The surface this nanobody covers combines a stretch of helix, the neighbouring strands and several loops, with acidic side chains lying beside aromatic and aliphatic ones. It belongs to an SMI1/KNR4 family protein from Actinomyces, and the sequence used may be just one domain.

Target: MEDKTDLLIQIAPPPPLPHISAVPPGIKVVTWPQDLIHLYSVYGQGSFDIFLFIFARTDDNPYASSTAETPSFLEVLEEIASHDDSVTPLLKTIRSVEAWAVWGGTDDGDRCLWLAPTGDLPERVVCVDSKCFEWSFHEMSVTSFLYSLLTRTVDCPVLVSGEGFPTCYADMQGVSRILGRTVSTTEHFFLTPEDSVKISENWNDIGPEWRRA

Starting nanobody: QVQLVESGGGLVQAGDSLRLACAASGINFRLFSMGWFRQAPGKEREYIARISRIGDRTYYADSVKGRYTISRDNAKNTAYLQMNSLKPEDTANYYCAARQPLSRFLPPDDNYYWGQGTQVTVSS

Backbone model:
């Protein structure tokens, strides 16, 4: 299986203190592919570019926990399917694989899934929009998908429209100033939950400058 | 300091249209998804419309779907709600809300900045 974590590090430096949630003893956690486990060991949970969230494998906050989000999302799809058969193909695909997980998403509620290889089909990333109206399949590892999304070498209109993955130089400079460190010397950056709290307390310090340029 | 200021409310007749505006300051507006909520007297607040950060995706509650249109102008830091075919049951105080980014990593609280509201009254 392909692991692009080292390439990701080159374009979105990991945080100095990754937020890694310990797996409590006796807690059954969702199955993750090895490249995602590696990525998580380097970055922890957080977000790329204030846009794409990487969940913990498990966490007390269920909205940042792959182990909590995975069965929760299945329940959402089953509820929709009880009234509307439009999601039935997606549900059938999820039920056909030996393992799968919701590993990330966006603030708008879009979800990123991983599906284990099944029969002749390779592993896949699946992106589902917040309303489950649209989804896309990508025959890629999680880290390959992330790298391709950030470098704009995969087309994923479910998550990103128009210009692709949002990057804002003015956001990066404001973010670095608030955090008291250079978050990146490249085009992309990664924020921990702790970084995110600091940023959320200082939105005014980021936004107005670049708007007026 | 975040401020959201609604305007455009008022008294109208059933079947009329209104356009609400929400002017935002003190945030990087492009990073926030924007929404509209309403609250009729004695009822719970209802989430009626949302628009994504860049304006490419929208959500509507079934009660307003097909009659209301949410939009945004990121250059003017303003969100809009166009309300058509108004009914007496649309009478409410209408609130603009800015959904805080990165909220998945924050405590599971109400993650919105709120305006003070603008009253819409639809008479028979």
């Amino acid at each position: 299986m392909e692991d692009k974590t080292d390439l990701l590090i080159q374009i979105a430096p990991p945080p100095p203190l990754p937020h890694i949630s310990a797996v409590p003893p006796g807690i059954k956690v969702v199955t993750w592919p090895q490249d995602l486990i590696h990525l998580y060991s380097v970055y922890g949970q957080g977000s790329f570019d204030i846009f794409l969230f990487i969940f913990a494998r498990t966490d007390d906050n269920p909205y940042a926990s792959s182990t909590a989000e995975t069965p929760s999302f299945l329940e959402v799809l089953e509820e929709i399917a009880s009234h509307d058969d439009s999601v039935t193909p997606l549900l059938k695909t999820i039920r056909s694989v030996e393992a799968w997980a919701v590993w990330g998403g966006t603030d708008d509620g879009d979800r990123c899934l991983w599906l284990a290889p099944t029969g002749d089909l390779p592993e896949r990333v699946v992106c589902v929009d917040s309303k489950c109206f649209e989804w896309s399949f990508h025959e890629m590892s999680v880290t390959s998908f992330l790298y391709s999304l950030l470098t704009r070498t995969v087309d994923c209109p479910v998550l990103v429209s128009g210009e692709g993955f949002p990057t804002c130089y003015a956001d990066m400079q404001g973010v670095s100033r608030i955090l008291g460190r250079t978050v990146s010397t490249t085009e992309h950056f990664f924020l921990t939950p702790e970084d995110s709290v600091k940023i959320s307390e200082n939105w005014n310090d980021i936004g107005p400058e670049w708007r007026r340029a | 300091q975040v401020q959201l200021v609604e305007s455009g409310g008022g008294l109208v007749q059933a079947g009329d249209s209104l356009r609400l505006a929400c002017a935002a300051s003190g945030i990087n507006f492009r990073l926030f998804s924007m929404g509209w909520f309403r609250q009729a007297p004695g009822k719970e607040r209802e989430y009626i419309a949302r628009i994504s950060r860049i304006g490419d995706r929208t959500y509507y509650a079934d009660s307003v779907k097909g009659r209301y249109t949410i939009s945004r102008d990121n250059a003017k830091n303003t969100a809009y709600l166009q309300m058509n075919s108004l009914k007496p049951e649309d009478t409410a105080n209408y609130y603009c809300a800015a959904r805080q980014p990165l909220s998945r990593f924050l405590p599971p609280d109400d993650n919105y900045y709120w305006g003070q509201g603008t009253q819409v009254t639809v008479s028979s």

Every structure here is a prediction, and every change in binding is a computer model's judgement of it, not a measurement. Each candidate is built on the current lead, at first the starting nanobody, and ranked against it. Numbering is sequential along each chain, not an antibody scheme. Target residues are identified as such, and all others are the binder's.

Q: R53 in CDR2 hydrogen-bonds to the backbone of target I50, and Y113 in CDR3 rests on target W203. How does R53D+Y113F fare?

A: It ranks far worse, and the model cannot place it reliably. Aspartate is short and cannot donate arginine's hydrogen bond, which may be the trouble, but the lost tyrosine hydroxyl is not tested separately.

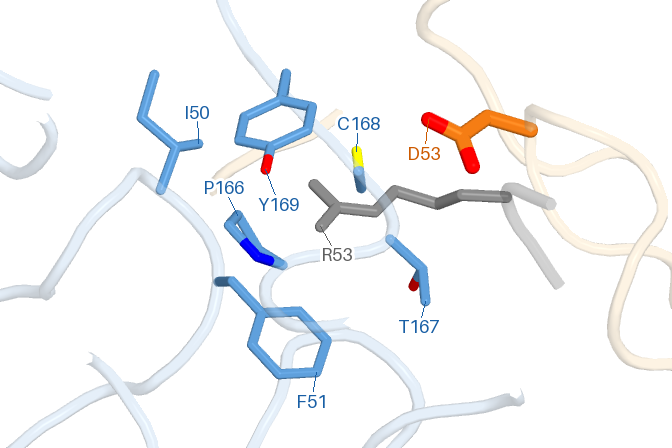
R53D near target I50, F51 and P166, with the old side chain gray, the new one orange and target residues blue. Each close-up shows one of several predicted models, with close polar atoms joined by dashes; the text goes by what most predictions agree on, which may be fewer bonds.

Q: Neither R30 in CDR1 nor P108 in CDR3 holds a consistent contact with the target. What comes of R30I+P108F?

A: This candidate ranks worse. The new hydrophobic side chains find no lasting partners, and R50 in CDR2 loses its salt bridge to target D108. Replacing a proline may alter the loop's shape, though either mutation could be responsible.

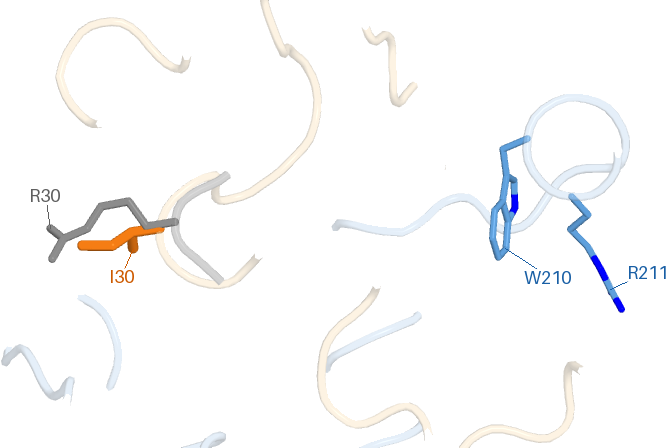
R30I beside target W210 and R211.

Q: N28 in CDR1 hydrogen-bonds to target D171, and Y59 in CDR2 leans on target K131. In CDR3, P101 meets target W203, while F105 nestles among target G46, F53, A64 and P193. What about N28S+Y59N+P101R+F105M?

A: The result ranks far worse, with no dependable binding arrangement. Contacts in all three loops are altered at once, so the cost cannot be assigned.

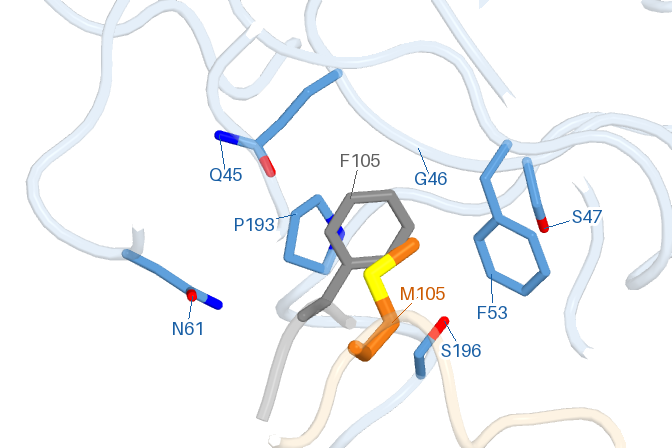
F105M among target G46, F53 and P193.

Q: F32 in CDR1 lies against target W203, and F105 sits by target F53 and its neighbours. How does F32Y+F105N compare?

A: It ranks worse. Y32 stays on target W203 and adds a hydrogen bond to target N204, but N105 touches only target Y63 and P193. The bonds from N28 to target D171 and from R53 to target I50 also go. A small polar amide probably replaces the ring poorly on this hydrophobic patch.

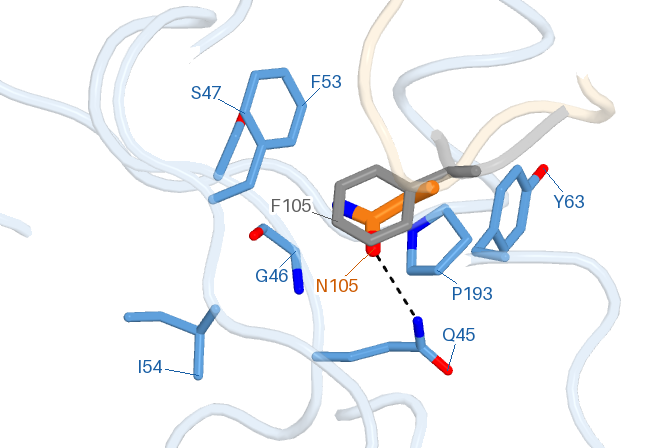
F105N with target F53, Y63 and P193.

Q: R30L+F105S changes the unengaged R30 along with the ring that lies on target G46, F53, A64 and P193. Where does it land?

A: It ranks worse than the current lead. L30 only grazes target Y169 and R211, and S105 retains just target P193. L31 gains contact with target I50, while N28 lets go of target D171. Lost bulk at 105 is a plausible cause, though it is not isolated.

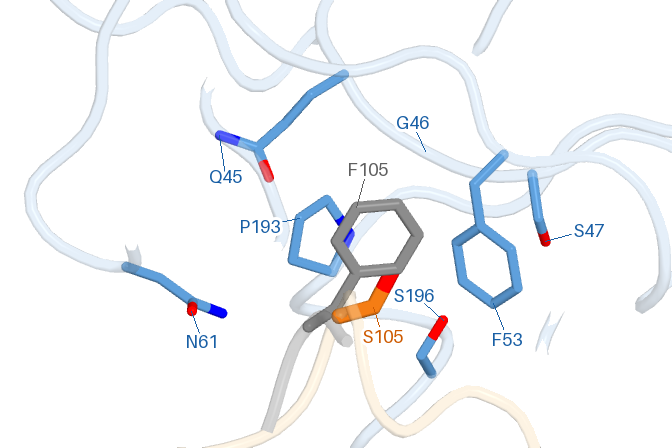
F105S near target G46, F53 and P193.

Q: I54 in CDR2 only brushes target S161. What does I54G do?

A: It ranks better and becomes the current lead. Glycine hardly meets target S161 either, but neighbouring R53 now rests against target P166. Removing a branched side chain that was doing little may free the loop to settle closer.

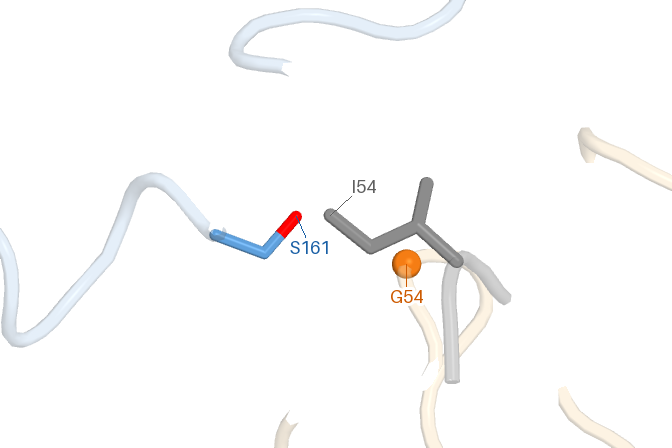
I54G next to target S161.

Q: In this lead, L31 in CDR1 contacts target P166. R57 in CDR2 forms a salt bridge with target D110 and a hydrogen bond to the backbone of target V158. How does L31P+R57Y do?

A: It ranks far worse, and no trustworthy complex emerges. Tyrosine cannot supply the positive charge, and proline may distort CDR1. Either could explain the drop.

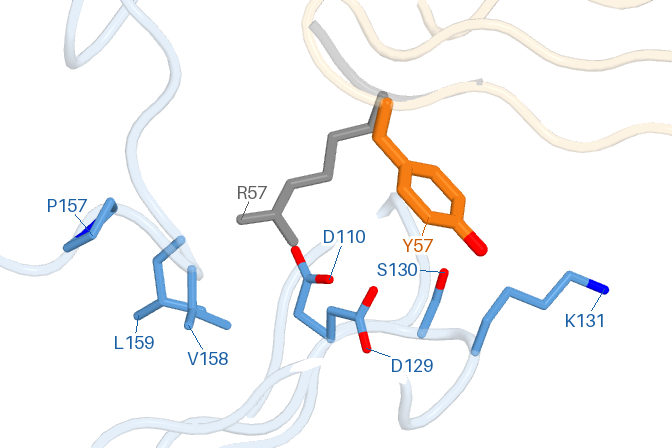
R57Y, overlaid on the lead's pose, with target D110 and V158.

Q: R57M changes only the arginine that engages target D110 and V158. What is the effect?

A: This too ranks far worse, without a reliable docking position. Methionine is long and flexible like arginine, but it has neither a charge nor a side-chain hydrogen-bond donor. Length alone appears insufficient here.

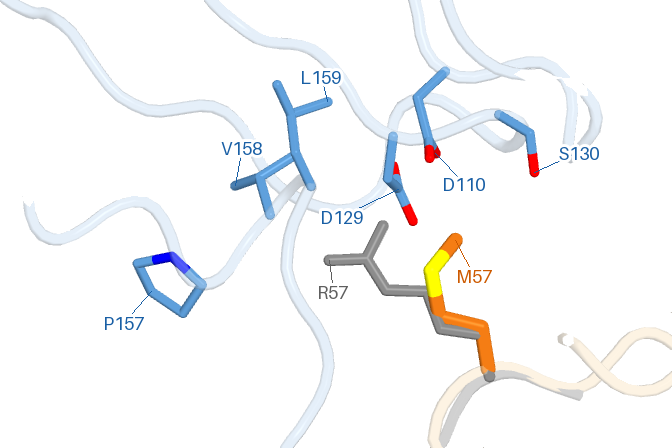
R57M, overlaid on the lead's pose, near target D110, V158 and L159.

Q: N28 hydrogen-bonds to target D171. What happens with N28I?

A: The candidate ranks worse. I28 lies against target W203, I206 and W210, while R53 trades target P166 for target F51. In this setting, the new hydrophobic contacts seem not to repay the lost hydrogen bond and the rearrangement.

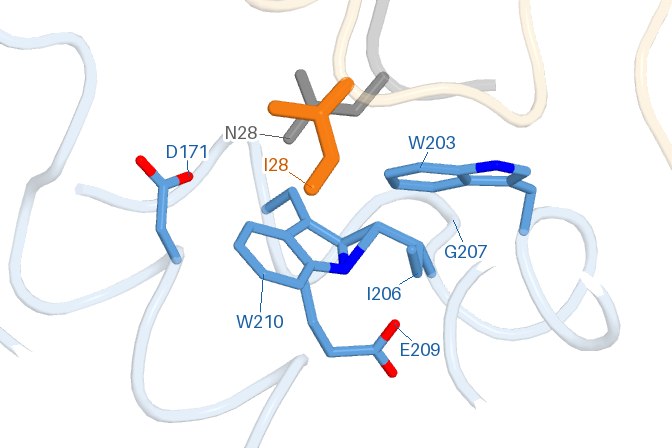
N28I among target D171, W203, I206 and W210.

Q: How does R57K fare at the position that pairs with target D110 and the backbone of target V158?

A: It ranks about level, so the lead keeps its arginine. Lysine preserves both interactions, although L31 slips off target P166. Set beside methionine and tyrosine, this suggests that the site needs a positive group on a long side chain.

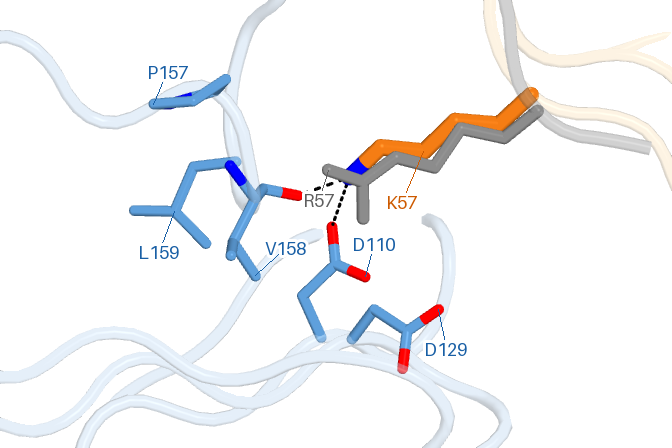
R57K with target D110 and V158.

Q: F32 rests on target W203, and its CDR1 neighbour S33 skims target D108. What follows from F32Y+S33N?

A: The pair ranks far worse. Both residues keep much the same contacts, but the binder sits differently. L31 moves from target P166 to target W203 and I206, N28 leaves target D171, and R30 loses a hydrogen bond to the backbone of target P166. The larger side chains may push CDR1 out of place.

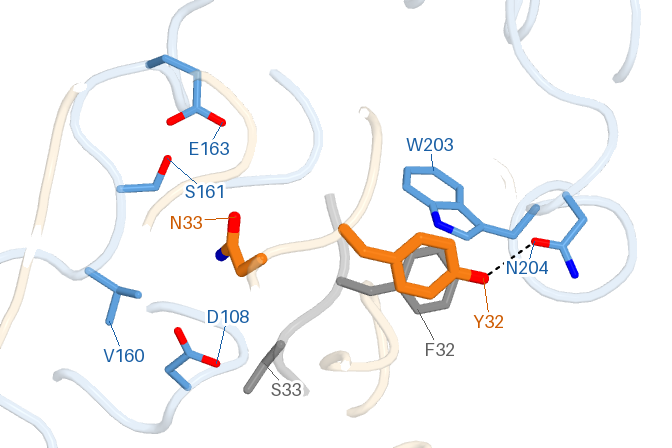
F32Y and S33N with target D108, W203 and N204.

Q: In the current lead, N28 and R30 engage target D171, R30 also meets target P166 and R211, and L31 touches target P166. R104 in CDR3 lies along target F53 and F55, hydrogen-bonds to target N61 and Y63, and pairs with target E69. How does N28G+R30K+L31I+R104Y compare?

A: It ranks far worse, and the model finds no convincing placement. Losing the many-sided R104 could be costly, but the CDR1 mutations might matter as much.

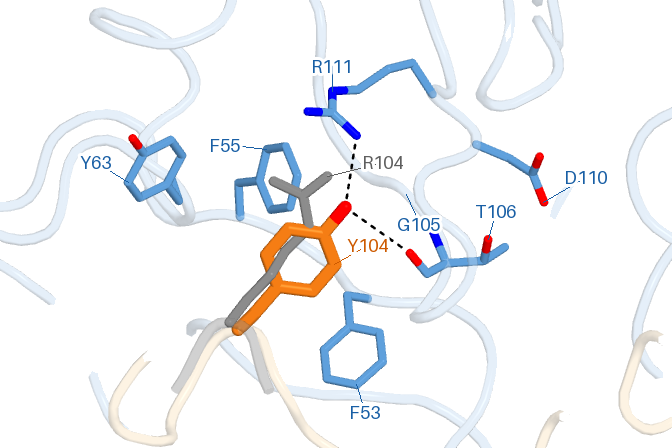
R104Y near target F53, F55 and Y63.

Q: R53 now bonds to the backbone of target I50, forms a salt bridge with target D107 and touches target P166. What does R53V bring?

A: It ranks worse. Valine keeps only the contact with target P166, and new hydrogen bonds from S33 to target D108 and from R50 to target S130 do not compensate. As with aspartate earlier, arginine's reach and positive charge are probably missed.

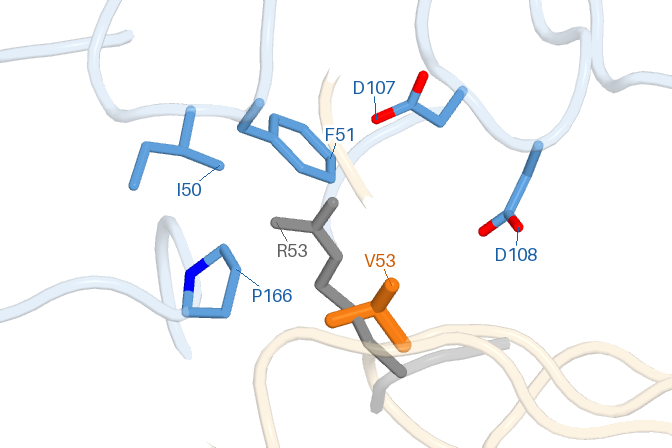
R53V with target I50, D107 and P166.

Q: In CDR3, Q100 lightly touches target D107, S200 and W203, and the backbone of S103 hydrogen-bonds to target D107. What about Q100D+S103L?

A: This candidate ranks better and takes over as the current lead. D100 hydrogen-bonds to target S200 and W203, and L103 settles against target S200. N28 also gains target W203, though L102 gives up target F53 and D107. A closer fit to the helix may outweigh the losses, but the credit belongs to the pair.

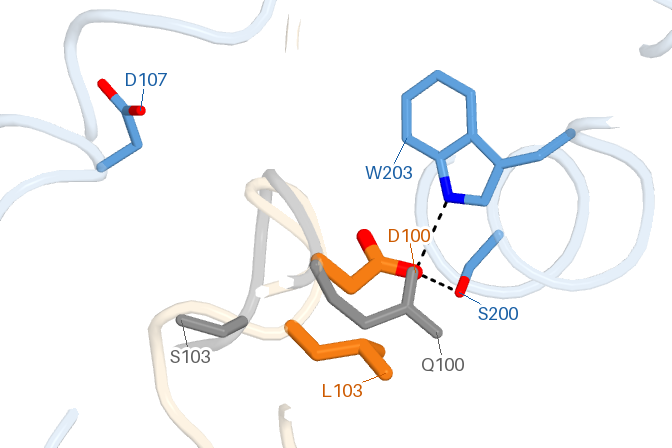
Q100D and S103L with target D107, S200 and W203.

Q: L102 in CDR3 sits among target I50, S196, I199 and W203. How does its isomer do in L102I?

A: It ranks far worse. Isoleucine touches the same residues plus target S200, so local contacts do not explain the result. Farther away, G26 loses a backbone hydrogen bond with target N204, and N28 leaves target W203 and W210. Branching nearer the backbone may change how the binder seats.

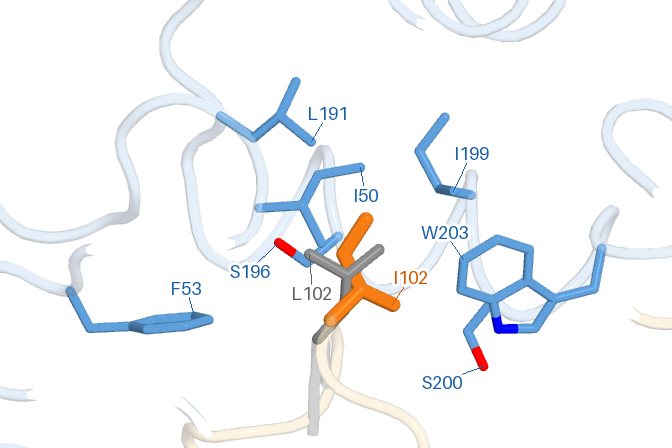
L102I among target I50, S196, I199 and W203.

Q: F105 now lies against target F53, F55 and A64. What does F105T change?

A: The mutation ranks worse. T105 touches target Y63 and A64 and makes a backbone hydrogen bond to target N61, but it leaves both target phenylalanines, and R104 loses target F55. This single change supports the earlier suspicion that the patch prefers a large aromatic ring.

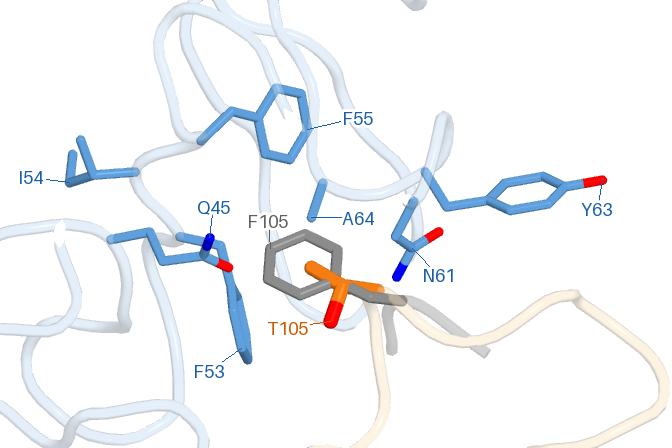
T105, from F105T, near target F53, F55, Y63 and A64.

Q: R30 forms a salt bridge with target D171, and L103 rests on target S200. How does R30G+L103V fare?

A: It ranks far worse. Neither shorter residue keeps a stable contact, and F105 exchanges target F55 for target P193. Lost charge and lost reach may both contribute.

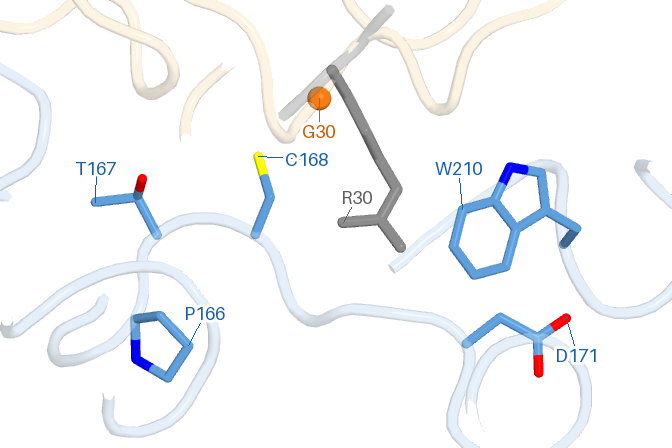
R30G beside target P166, D171 and W210.

Q: In CDR1, I27 touches target W203, and N28 contacts target D171, W203 and W210. D56 in CDR2 hydrogen-bonds to target S161, and R99 in CDR3 engages target D107 and D108. What comes of I27G+N28I+D56R+R99K?

A: The combination ranks better and becomes the current lead. The backbone of G27 hydrogen-bonds to target N204, and I28 rests on target W203. R56 forms a salt bridge with target E163 and bonds to the backbone of target V160. K99 only grazes target D107, but R57 picks up target D108. The charge reversal at 56 plausibly suits these acidic loops, though no mutation is isolated. N28I ranked worse alone on an earlier lead, so it may depend on its neighbours or simply be carried by them.

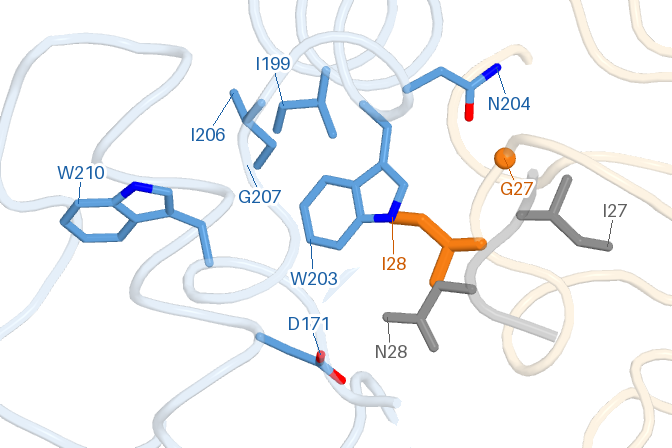
N28I and I27G with target D171, W203 and N204.

That candidate is the best overall, carrying I27G+N28I+I54G+D56R+R99K+Q100D+S103L. It ranks far better than the starting nanobody, and its interface is predicted with confidence.

Final nanobody: QVQLVESGGGLVQAGDSLRLACAASGGIFRLFSMGWFRQAPGKEREYIARISRGGRRTYYADSVKGRYTISRDNAKNTAYLQMNSLKPEDTANYYCAAKDPLLRFLPPDDNYYWGQGTQVTVSS

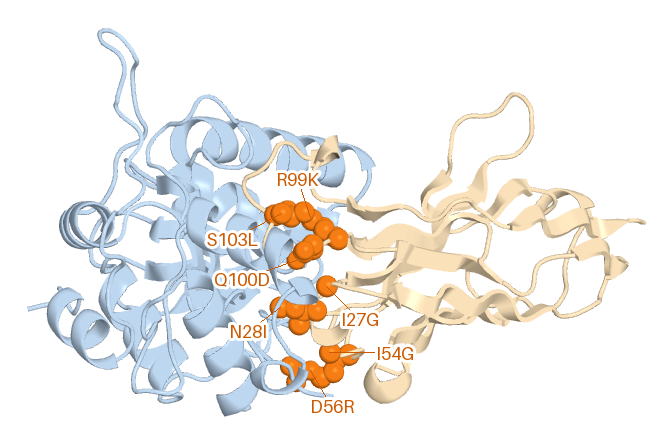
The whole final complex, with the target pale blue, the binder pale orange and side chains that differ from the start as orange spheres.

For this target, the predictions favor positive side chains facing the acidic residues. Position 57 needs arginine or lysine for target D110, and arginine suits 53, where it reaches target D107 and the backbone of target I50. With less direct evidence, arginines at 50, 56 and 30 pair with target D108, E163 and D171 respectively.

They also favor a closely fitted, largely hydrophobic CDR3: leucine at 102 between target I50 and the helix, and phenylalanine at 105 against target F53 and F55, with R104 alongside. Aspartate at 100 and leucine at 103 help as a pair along the helix, and glycine is preferred to isoleucine at 54.

The changes to avoid, by these predictions, are removing the positive charge at 53 or 57, putting a small polar residue at 105, enlarging 32 and 33 together, and swapping leucine for isoleucine at 102.